A protein surface that mixes acidic and basic side chains with small nonpolar patches poses a hard chemical problem: a binder must cover the patches while giving each nearby charge an acceptable neighbor. Our example is the large ribosomal subunit protein uL18 from Lactobacillus delbrueckii subsp. bulgaricus, and the binder is an antibody Fv. Every structure and outcome here comes from computational prediction, and none has been measured experimentally.

Target sequence: MISKPDKNKLRLKRHRRVRGKISGTAERPRLSVFRSNTNIYAQLIDDVAGVTLASASTLDKSVSKDATKVEQAQAVGKAIAEAGKAKGITEVVFDRGGYIYHGRVKALADAARENGLEF

Starting antibody: VH: QVQLVQSGAEVKKPGASVKVSCKASGYTFTDHFLHWVRQAPGQGLEWMGTILPLSGKANYAQKFQGRVSMTRDTSTSTVYMELSSLRYEDTAVYYCARLIQIDDEGYGFIYEGGLYYWGQGTLVTVSS VL: QSVLTQPASVSGSPGQSITISCTGTSSNIGGYHYVSWYQQHPGKAPKLMIYENSKRPSGVSSRFSGSKSGNTASLTISGLQAEDEADYYCFSRDINNQKVFGGGTKLTVL

Backbone model:
């Protein structure tokens, strides 16, 4: 994970409080989202086995840096869904990481749904 | 407040097609999957498939692959299920249903909980 | 004919507890698969009673509880009442993302 500013510290505190109640499994992995100032990241996580099943981010070469931040988030959402489907993953629990469900986070989620993930 | 209102009963001949509608209200139509479930007289419930109104993409139960088509019209907040090459055993009540979606008090988890919202059902009778 | 097996019927007296079983395999019930339970009165749409194996949606009586052990999910109804007389269905998603209902159980309250 990338080092974070003070606003991110508040998000992480809130996220940790709830995180202990919801876990990803092999049958329903956790779709985890992290947002930095310039990038957005997604992972599919099996918390029981302690493994990351797939990942995608705006650092991927396939994501255009000329696109808007929302369009970049859409590309990440599509990419994580496609990677998940390649491994037989369809149902997930979406972990928005304490972020408000809006803007880039919602764009990523909508694109993931459009590309085959159910949540 | 969430409502799913279905089209009325239909009588069809074997070999025909039927198209059942489900009009949704009380929520953001494009944000939620809709499922179709049928029940033959005196029989159990049978899942047929799901559609995401945002994209119009659908996933079908293997049994119905090739005979079922699910579509939507976002301007009317309506999903449709069309079943072709009807047989007598397709006589059933057809339901649309929506999963309850859990958002954990805004703390960051969104997932599907179960089929909570149901339409009133549409009887489709296949007879000669 | 469902791959999820439920007894065809169960019965109990008012005030008693009864348990309805739903048995499948490791690919649809076992492990971390999530099971939901539906109640259906004659002529009505199903009502969600339990989701995620044991959680109750708002408005469902605490007399209804769900559990899972191995490849068997169970719905337990305590303090049985006349209005509990209905058909009950388990529901799960298999590893191929096919949703499946159990065959159904008719509960009679004597």
């Amino acid at each position: 994970m990338i080092s974070k500013p003070d606003k991110n510290k508040l998000r992480l505190k809130r996220h940790r409080r709830v995180r202990g109640k919801i876990s990803g499994t092999a049958e329903r992995p956790r779709l985890s989202v992290f947002r930095s100032n310039t990038n957005i990241y997604a992972q599919l996580i099996d918390d029981v086995a302690g493994v990351t099943l797939a990942s995608a981010s705006t650092l991927d070469k396939s994501v255009s840096k000329d696109a808007t931040k929302v369009e970049q988030a859409q590309a990440v959402g599509k990419a994580i869904a496609e990677a998940g489907k390649a491994k037989g993953i369809t149902e997930v629990v979406f972990d928005r990481g304490g972020y408000i469900y809006h803007g880039r986070v919602k764009a990523l989620a909508d694109a993931a749904r459009e590309n085959g993930l159910e949540f | 407040q969430v409502q799913l209102v279905q089209s009325g009963a239909e009588v069809k001949k074997p070999g025909a097609s039927v198209k059942v509608s489900c009009k949704a209200s009380g929520y953001t139509f494009t944000d939620h999957f809709l499922h179709w479930v049928r029940q033959a007289p005196g029989q159990g419930l049978e899942w047929m498939g799901t559609i995401l109104p945002l994209s119009g993409k659908a996933n079908y139960a293997q049994k119905f692959q090739g005979r079922v088509s699910m579509t939507r019209d976002t301007s009317t907040s309506t999903v449709y299920m069309e079943l072709s090459s009807l047989r007598y055993e397709d006589t059933a009540v057809y339901y649309c249903a929506r999963l309850i979606q859990i958002d954990d008090e805004g703390y960051g988890f969104i997932y599907e909980g179960g089929l909570y919202y149901w339409g009133q059902g549409t009887l489709v009778t296949v007879s000669s | 004919q469902s791959v999820l097996t439920q007894p065809a019927s169960v019965s109990g007296s008012p005030g008693q507890s009864i348990t309805i079983s739903c048995t499948g395999t490791s690919s649809n019930i076992g492990g971390y698969h999530y099971v939901s339970w539906y109640q259906q009165h004659p002529g009505k749409a199903p009502k969600l009673m339990i989701y995620e194996n044991s959680k109750r949606p708002s408005g469902v009586s605490s007399r209804f509880s769900g559990s899972k052990s191995g490849n068997t999910a169970s719905l337990t109804i305590s303090g049985l009442q006349a209005e509990d007389e209905a058909d009950y269905y388990c529901f799960s998603r298999d590893i191929n993302n096919q949703k499946v209902f159990g065959g159904g159980t008719k509960l009679t309250v004597l």

Antibody residues are marked HC (heavy chain) or LC (light chain) and numbered sequentially along each chain; all others belong to the target. In the starting model, HC CDR3 lies along the strand carrying V93, F94 and D95. HC CDR1 and CDR2 meet the helix bearing K106, D110, R113 and E114, while the LC reaches loops around R28, E91 and E118. Each design is compared with the parent sequence, the best one so far.

We begin with HC I110M in CDR3. The isoleucine rests against F94 and Y101 and makes a backbone-to-backbone hydrogen bond with F94. Predicted binding is about unchanged, and the parent stays. Methionine keeps all these contacts, which suggests that a flexible nonpolar chain of similar size can cover the same aromatic patch.

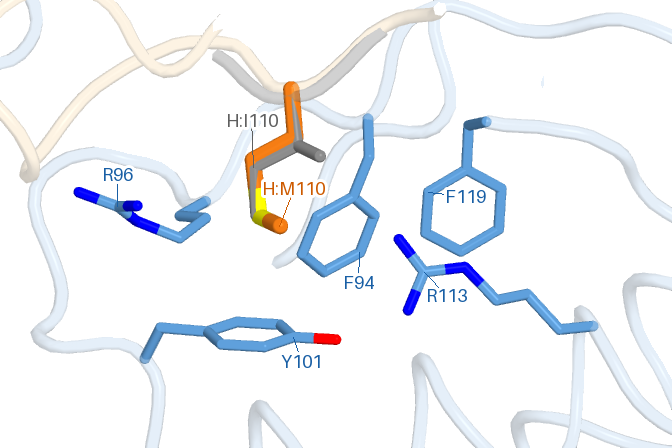
HC I110M beside F94, Y101 and neighboring residues, with the old side chain gray, the new one orange and target residues blue. Throughout, dashed lines are the polar contacts of just the one model drawn; only those that persist from model to model count as bonds in the text.

HC I110V shortens that same isoleucine, the partner of F94 and Y101, by one carbon. This design is predicted to bind far worse. The model cannot place the antibody reliably, so there are no new contacts to read. Since methionine is tolerated, reach probably matters more here than branching.

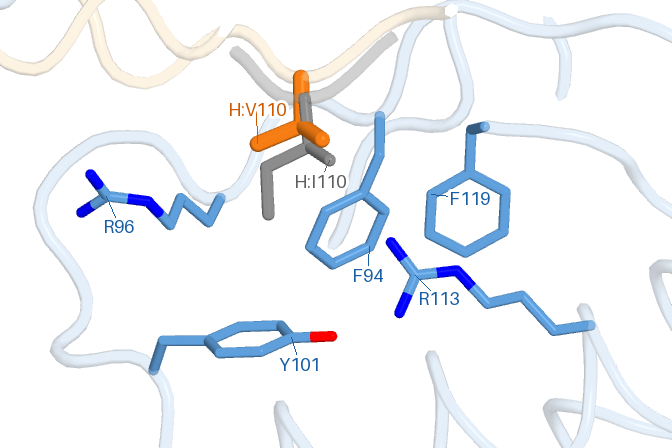
HC I110V with target residues F94, R96, Y101, R113 and F119.

Next door, HC Y111W replaces a tyrosine lying against I22 and V93. The mutation is predicted to weaken binding greatly, and it leaves no dependable model of the complex. Tryptophan is also aromatic, but its larger double ring may not suit a space that fits tyrosine.

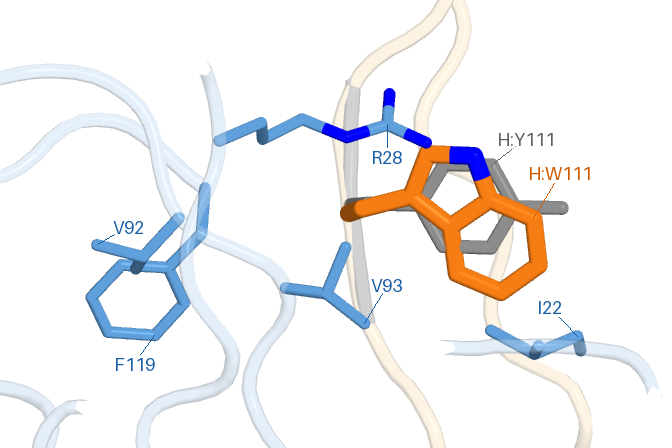
HC Y111W among target residues I22, R28, V92, V93 and F119.

In CDR2, HC K57E reverses the charge of a lysine that hydrogen-bonds to the backbone of E114. The design is far inferior by the score, with its binding geometry unresolved. A glutamate side chain cannot donate that hydrogen bond, and it would probably be repelled by the acidic E114.

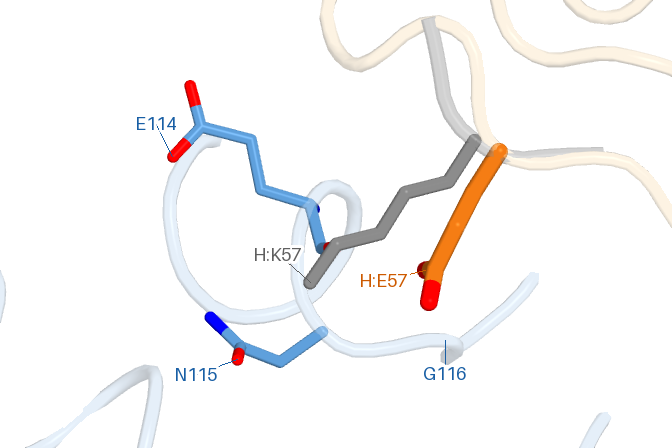
HC K57E near target residues E114, N115 and G116.

LC G31E adds an acid in CDR1, where the glycine only grazes E27. Predicted binding hardly moves, so the parent is retained. The glutamate finds no lasting partner, and LC Y34 loses its hydrogen bond to R28. A side chain that stays clear of the target may pay little for its charge.

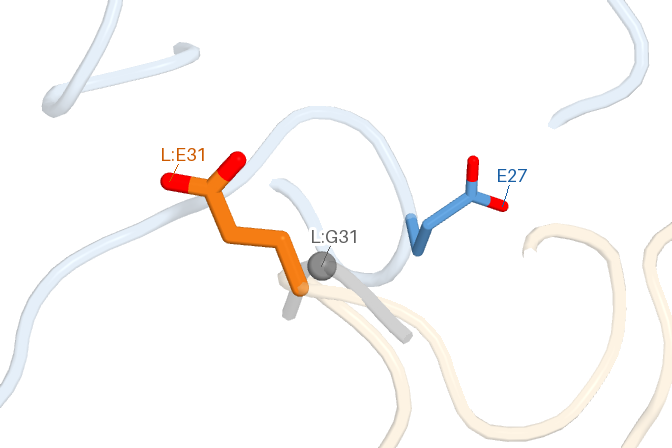
LC G31E and target residue E27.

HC T50R puts a long, basic side chain in CDR2, in place of a threonine that just brushes E118. The score is essentially level, and the mutation is not carried forward. Arginine does lie against E118 and forms a salt bridge with it. However, LC K99 already pairs with E118 in the parent, and another partner may only repay the cost of shedding its bound water.

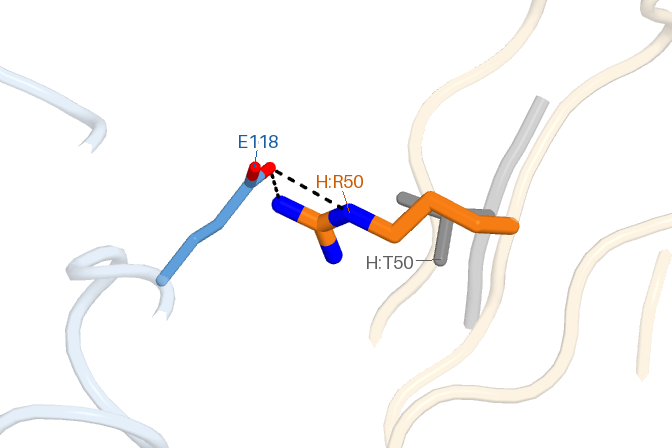
HC T50R and target residue E118.

HC L54Y changes a CDR2 leucine that sits against D110 and E114 on the helix. Much weaker binding is predicted, and no trustworthy arrangement of the complex emerges. Leucine can nestle against the carbon portions of acidic side chains, whereas a longer, rigid ring may crowd them.

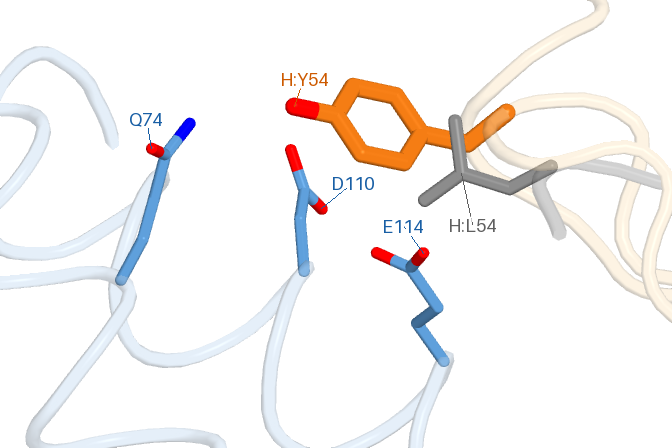
HC L54Y with target residues Q74, D110 and E114.

In CDR3 of the light chain, LC N97D alters an asparagine that touches T90 and hydrogen-bonds to both T90 and E118. This design is predicted to bind worse. Aspartate keeps the T90 contacts and gains a salt bridge with K85, but its negative charge now sits close to E118. Losing the hydrogen bond to E118 and adding repulsion apparently outweigh the new pairing.

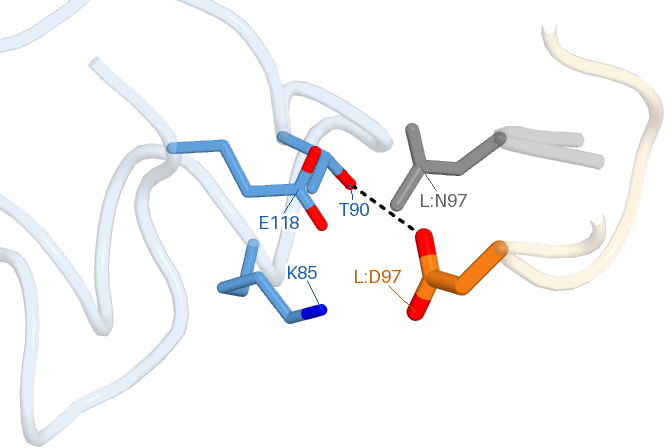
LC N97D among target residues K85, T90 and E118.

HC G106M gives a side chain to a CDR3 glycine whose backbone hydrogen-bonds to R96. The mutation is predicted to strengthen binding, and this design becomes the parent sequence. Methionine makes no persistent contact with the target, so the bond to R96 goes, while LC R93 gains a hydrogen bond to T90. These contacts do not clearly explain the gain; replacing a flexible glycine may favor a useful loop shape.

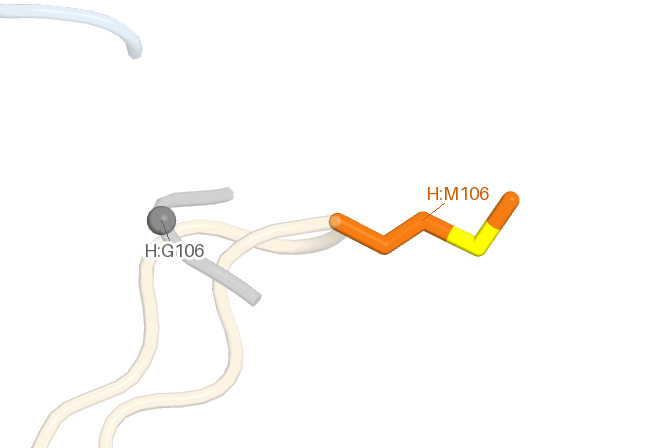
HC G106M, with the old binder laid onto the new pose and no target residue close enough to be drawn.

On this new parent, HC E105G removes the adjacent glutamate, which has only marginal contact with R96. The result is inferior by the score. Glycine forms a backbone hydrogen bond to R96, but that may not compensate for a looser loop and the loss of a negative charge near the arginine.

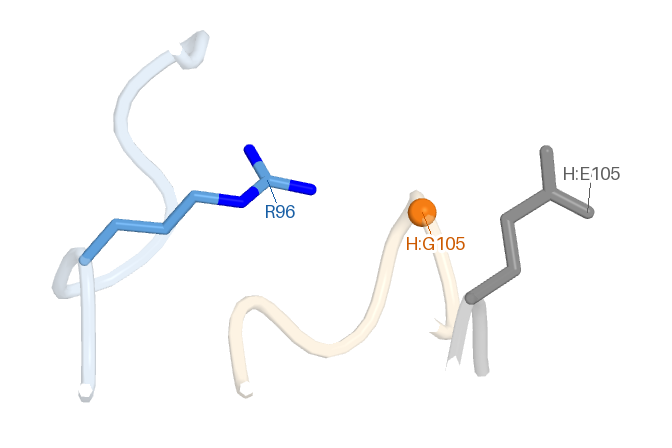
HC E105G and target residue R96.

HC D31L, in CDR1, replaces an aspartate that forms a salt bridge with K106 but also lies near the like-charged D110. The antibody is predicted to bind far worse, and its position on the target becomes uncertain. Leucine would remove both attraction and repulsion, so the likely lesson is that the K106 pairing is worth more than relief from D110.

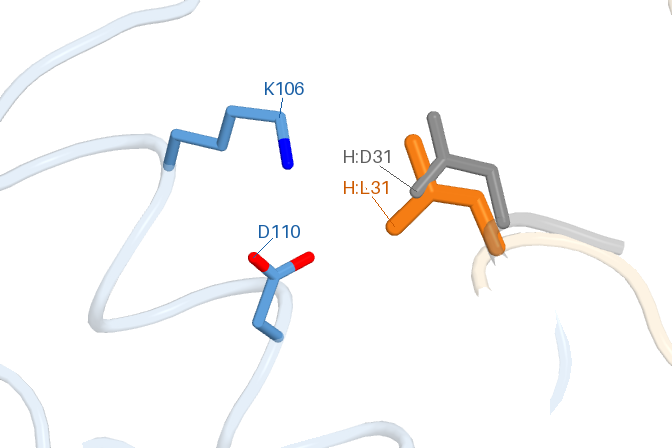
HC D31L near K106 and D110, with the variant laid onto the earlier design's pose.

HC G108F adds a ring to a CDR3 glycine that shares a backbone-to-backbone hydrogen bond with R96. Predicted binding weakens sharply. The bond survives and phenylalanine contacts R96 and G98, while HC F109 loses touch with V18. The added bulk may distort the loop, or this position may need backbone angles that glycine adopts most easily.

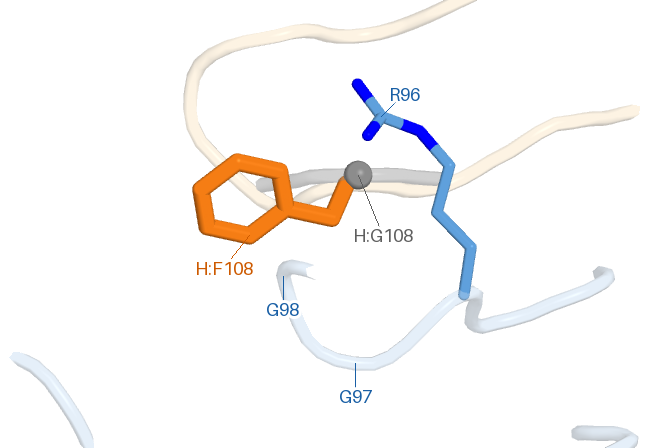
HC G108F with target residues R96, G97 and G98.

HC L54W returns to the leucine resting on D110 and E114. By the score this design is far inferior, and the model settles on no convincing complex. Tyrosine and tryptophan give the same outcome, strengthening the inference that there is little room for a large ring against this helix.

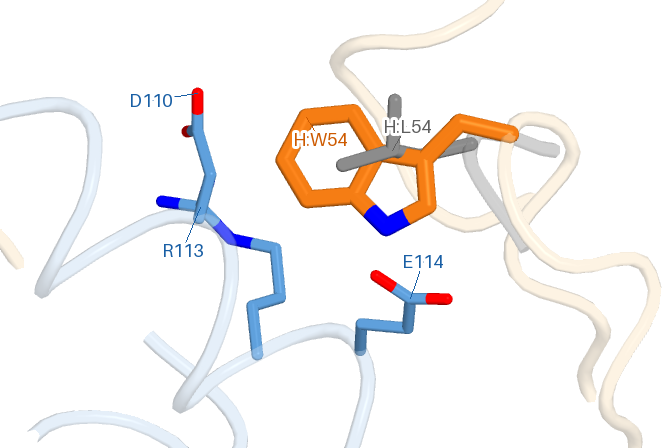
HC L54W beside target residues D110, R113 and E114.

HC Y111L substitutes a smaller side chain for the tyrosine, which in the current parent contacts R28 and V93. The mutation is predicted to weaken binding greatly. Leucine retains V93 but no longer reaches R28. Taken with the tryptophan result, this suggests a need for tyrosine's particular size and shape, and perhaps its hydroxyl.

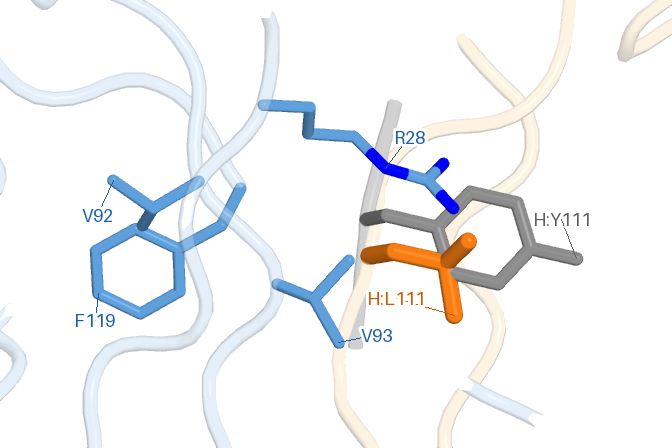
HC Y111L among target residues R28, V92, V93 and F119.

LC N97L puts a nonpolar residue in place of the asparagine that hydrogen-bonds to T90 and E118. Binding is predicted to be worse. Leucine still touches T90 but makes neither bond. Elsewhere, HC D31 gains a backbone hydrogen bond to R113 and HC I110 meets R96, while HC Y107 and HC F109 leave V18. Both replacements of this asparagine lose the bond to E118, which points to the value of a neutral donor.

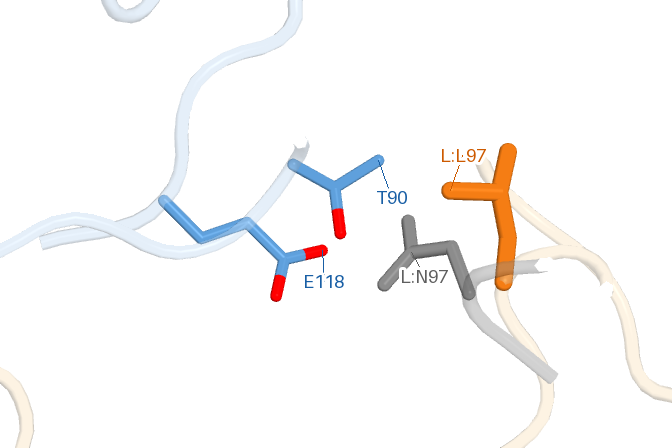
LC N97L with target residues T90 and E118.

LC G31R places a positive charge at the CDR1 glycine that skims E27. This design is predicted to bind better and becomes the parent. Arginine itself has no stable target contact. Farther away, HC E105 gains a salt bridge with R96, HC F109 loses V18, and LC R93 loses its bond to T90. Since glutamate here made little difference in the earlier parent, a simple charge explanation is doubtful; the benefit may come indirectly, through a shift in how the antibody sits.

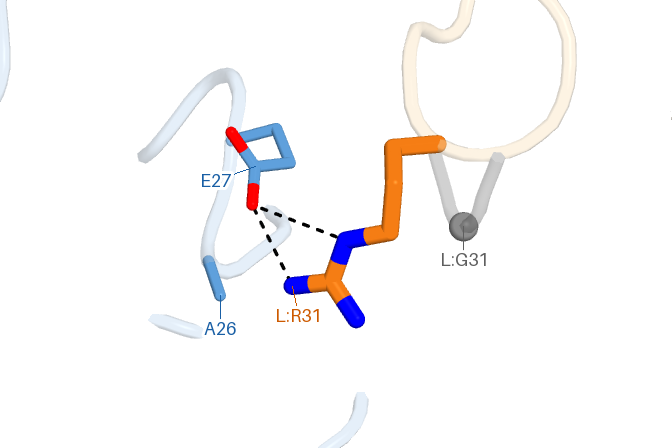
LC G31R near target residues A26 and E27.

The best design overall carries HC G106M and LC G31R. It is predicted to bind far better than the starting antibody, although its modelled interface is only moderately confident.

Final antibody: VH: QVQLVQSGAEVKKPGASVKVSCKASGYTFTDHFLHWVRQAPGQGLEWMGTILPLSGKANYAQKFQGRVSMTRDTSTSTVYMELSSLRYEDTAVYYCARLIQIDDEMYGFIYEGGLYYWGQGTLVTVSS VL: QSVLTQPASVSGSPGQSITISCTGTSSNIGRYHYVSWYQQHPGKAPKLMIYENSKRPSGVSSRFSGSKSGNTASLTISGLQAEDEADYYCFSRDINNQKVFGGGTKLTVL

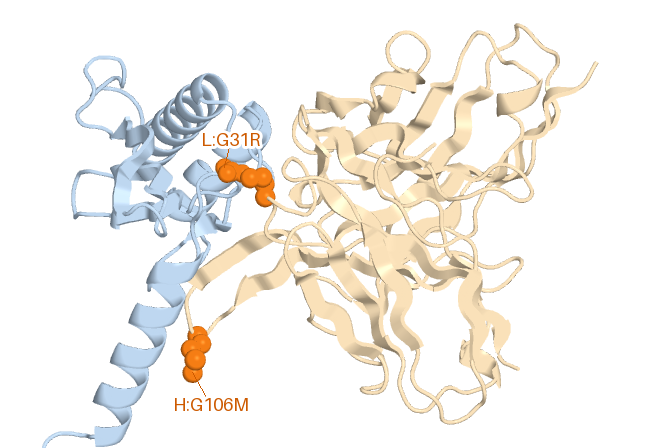
The whole final complex, with the target pale blue, the binder pale orange and side chains that differ from the start shown as orange spheres.

For this target, the predictions favor a closely fitted HC CDR3 surrounded by matched polar contacts. That means glycine at HC 108 beside R96, isoleucine or methionine at HC 110 against F94 and Y101, and tyrosine at HC 111 against V93. In the final model, HC F109 also covers V93 and D95, and HC D103 and HC E105 pair with R96, though of these three only HC E105 is tested by mutation.

Along the helix, the predictions favor an acid at HC 31 for K106, a compact leucine at HC 54, and lysine at HC 57 for the E114 backbone. At E118 they favor the neutral amide of LC N97, alongside modelled salt bridges from LC R93 and LC K99. They also favor methionine at HC 106 and arginine at LC 31, even though neither holds the target directly.

The changes to avoid are large rings at HC 54 and HC 108, a shorter chain at HC 110, resizing HC Y111, removing the acids at HC 31 or HC 105, and placing an acid at HC 57 or an acid or leucine at LC 97. An added contact is not enough by itself to improve predicted binding, so weigh each one against the fit and hydrogen bonds it displaces.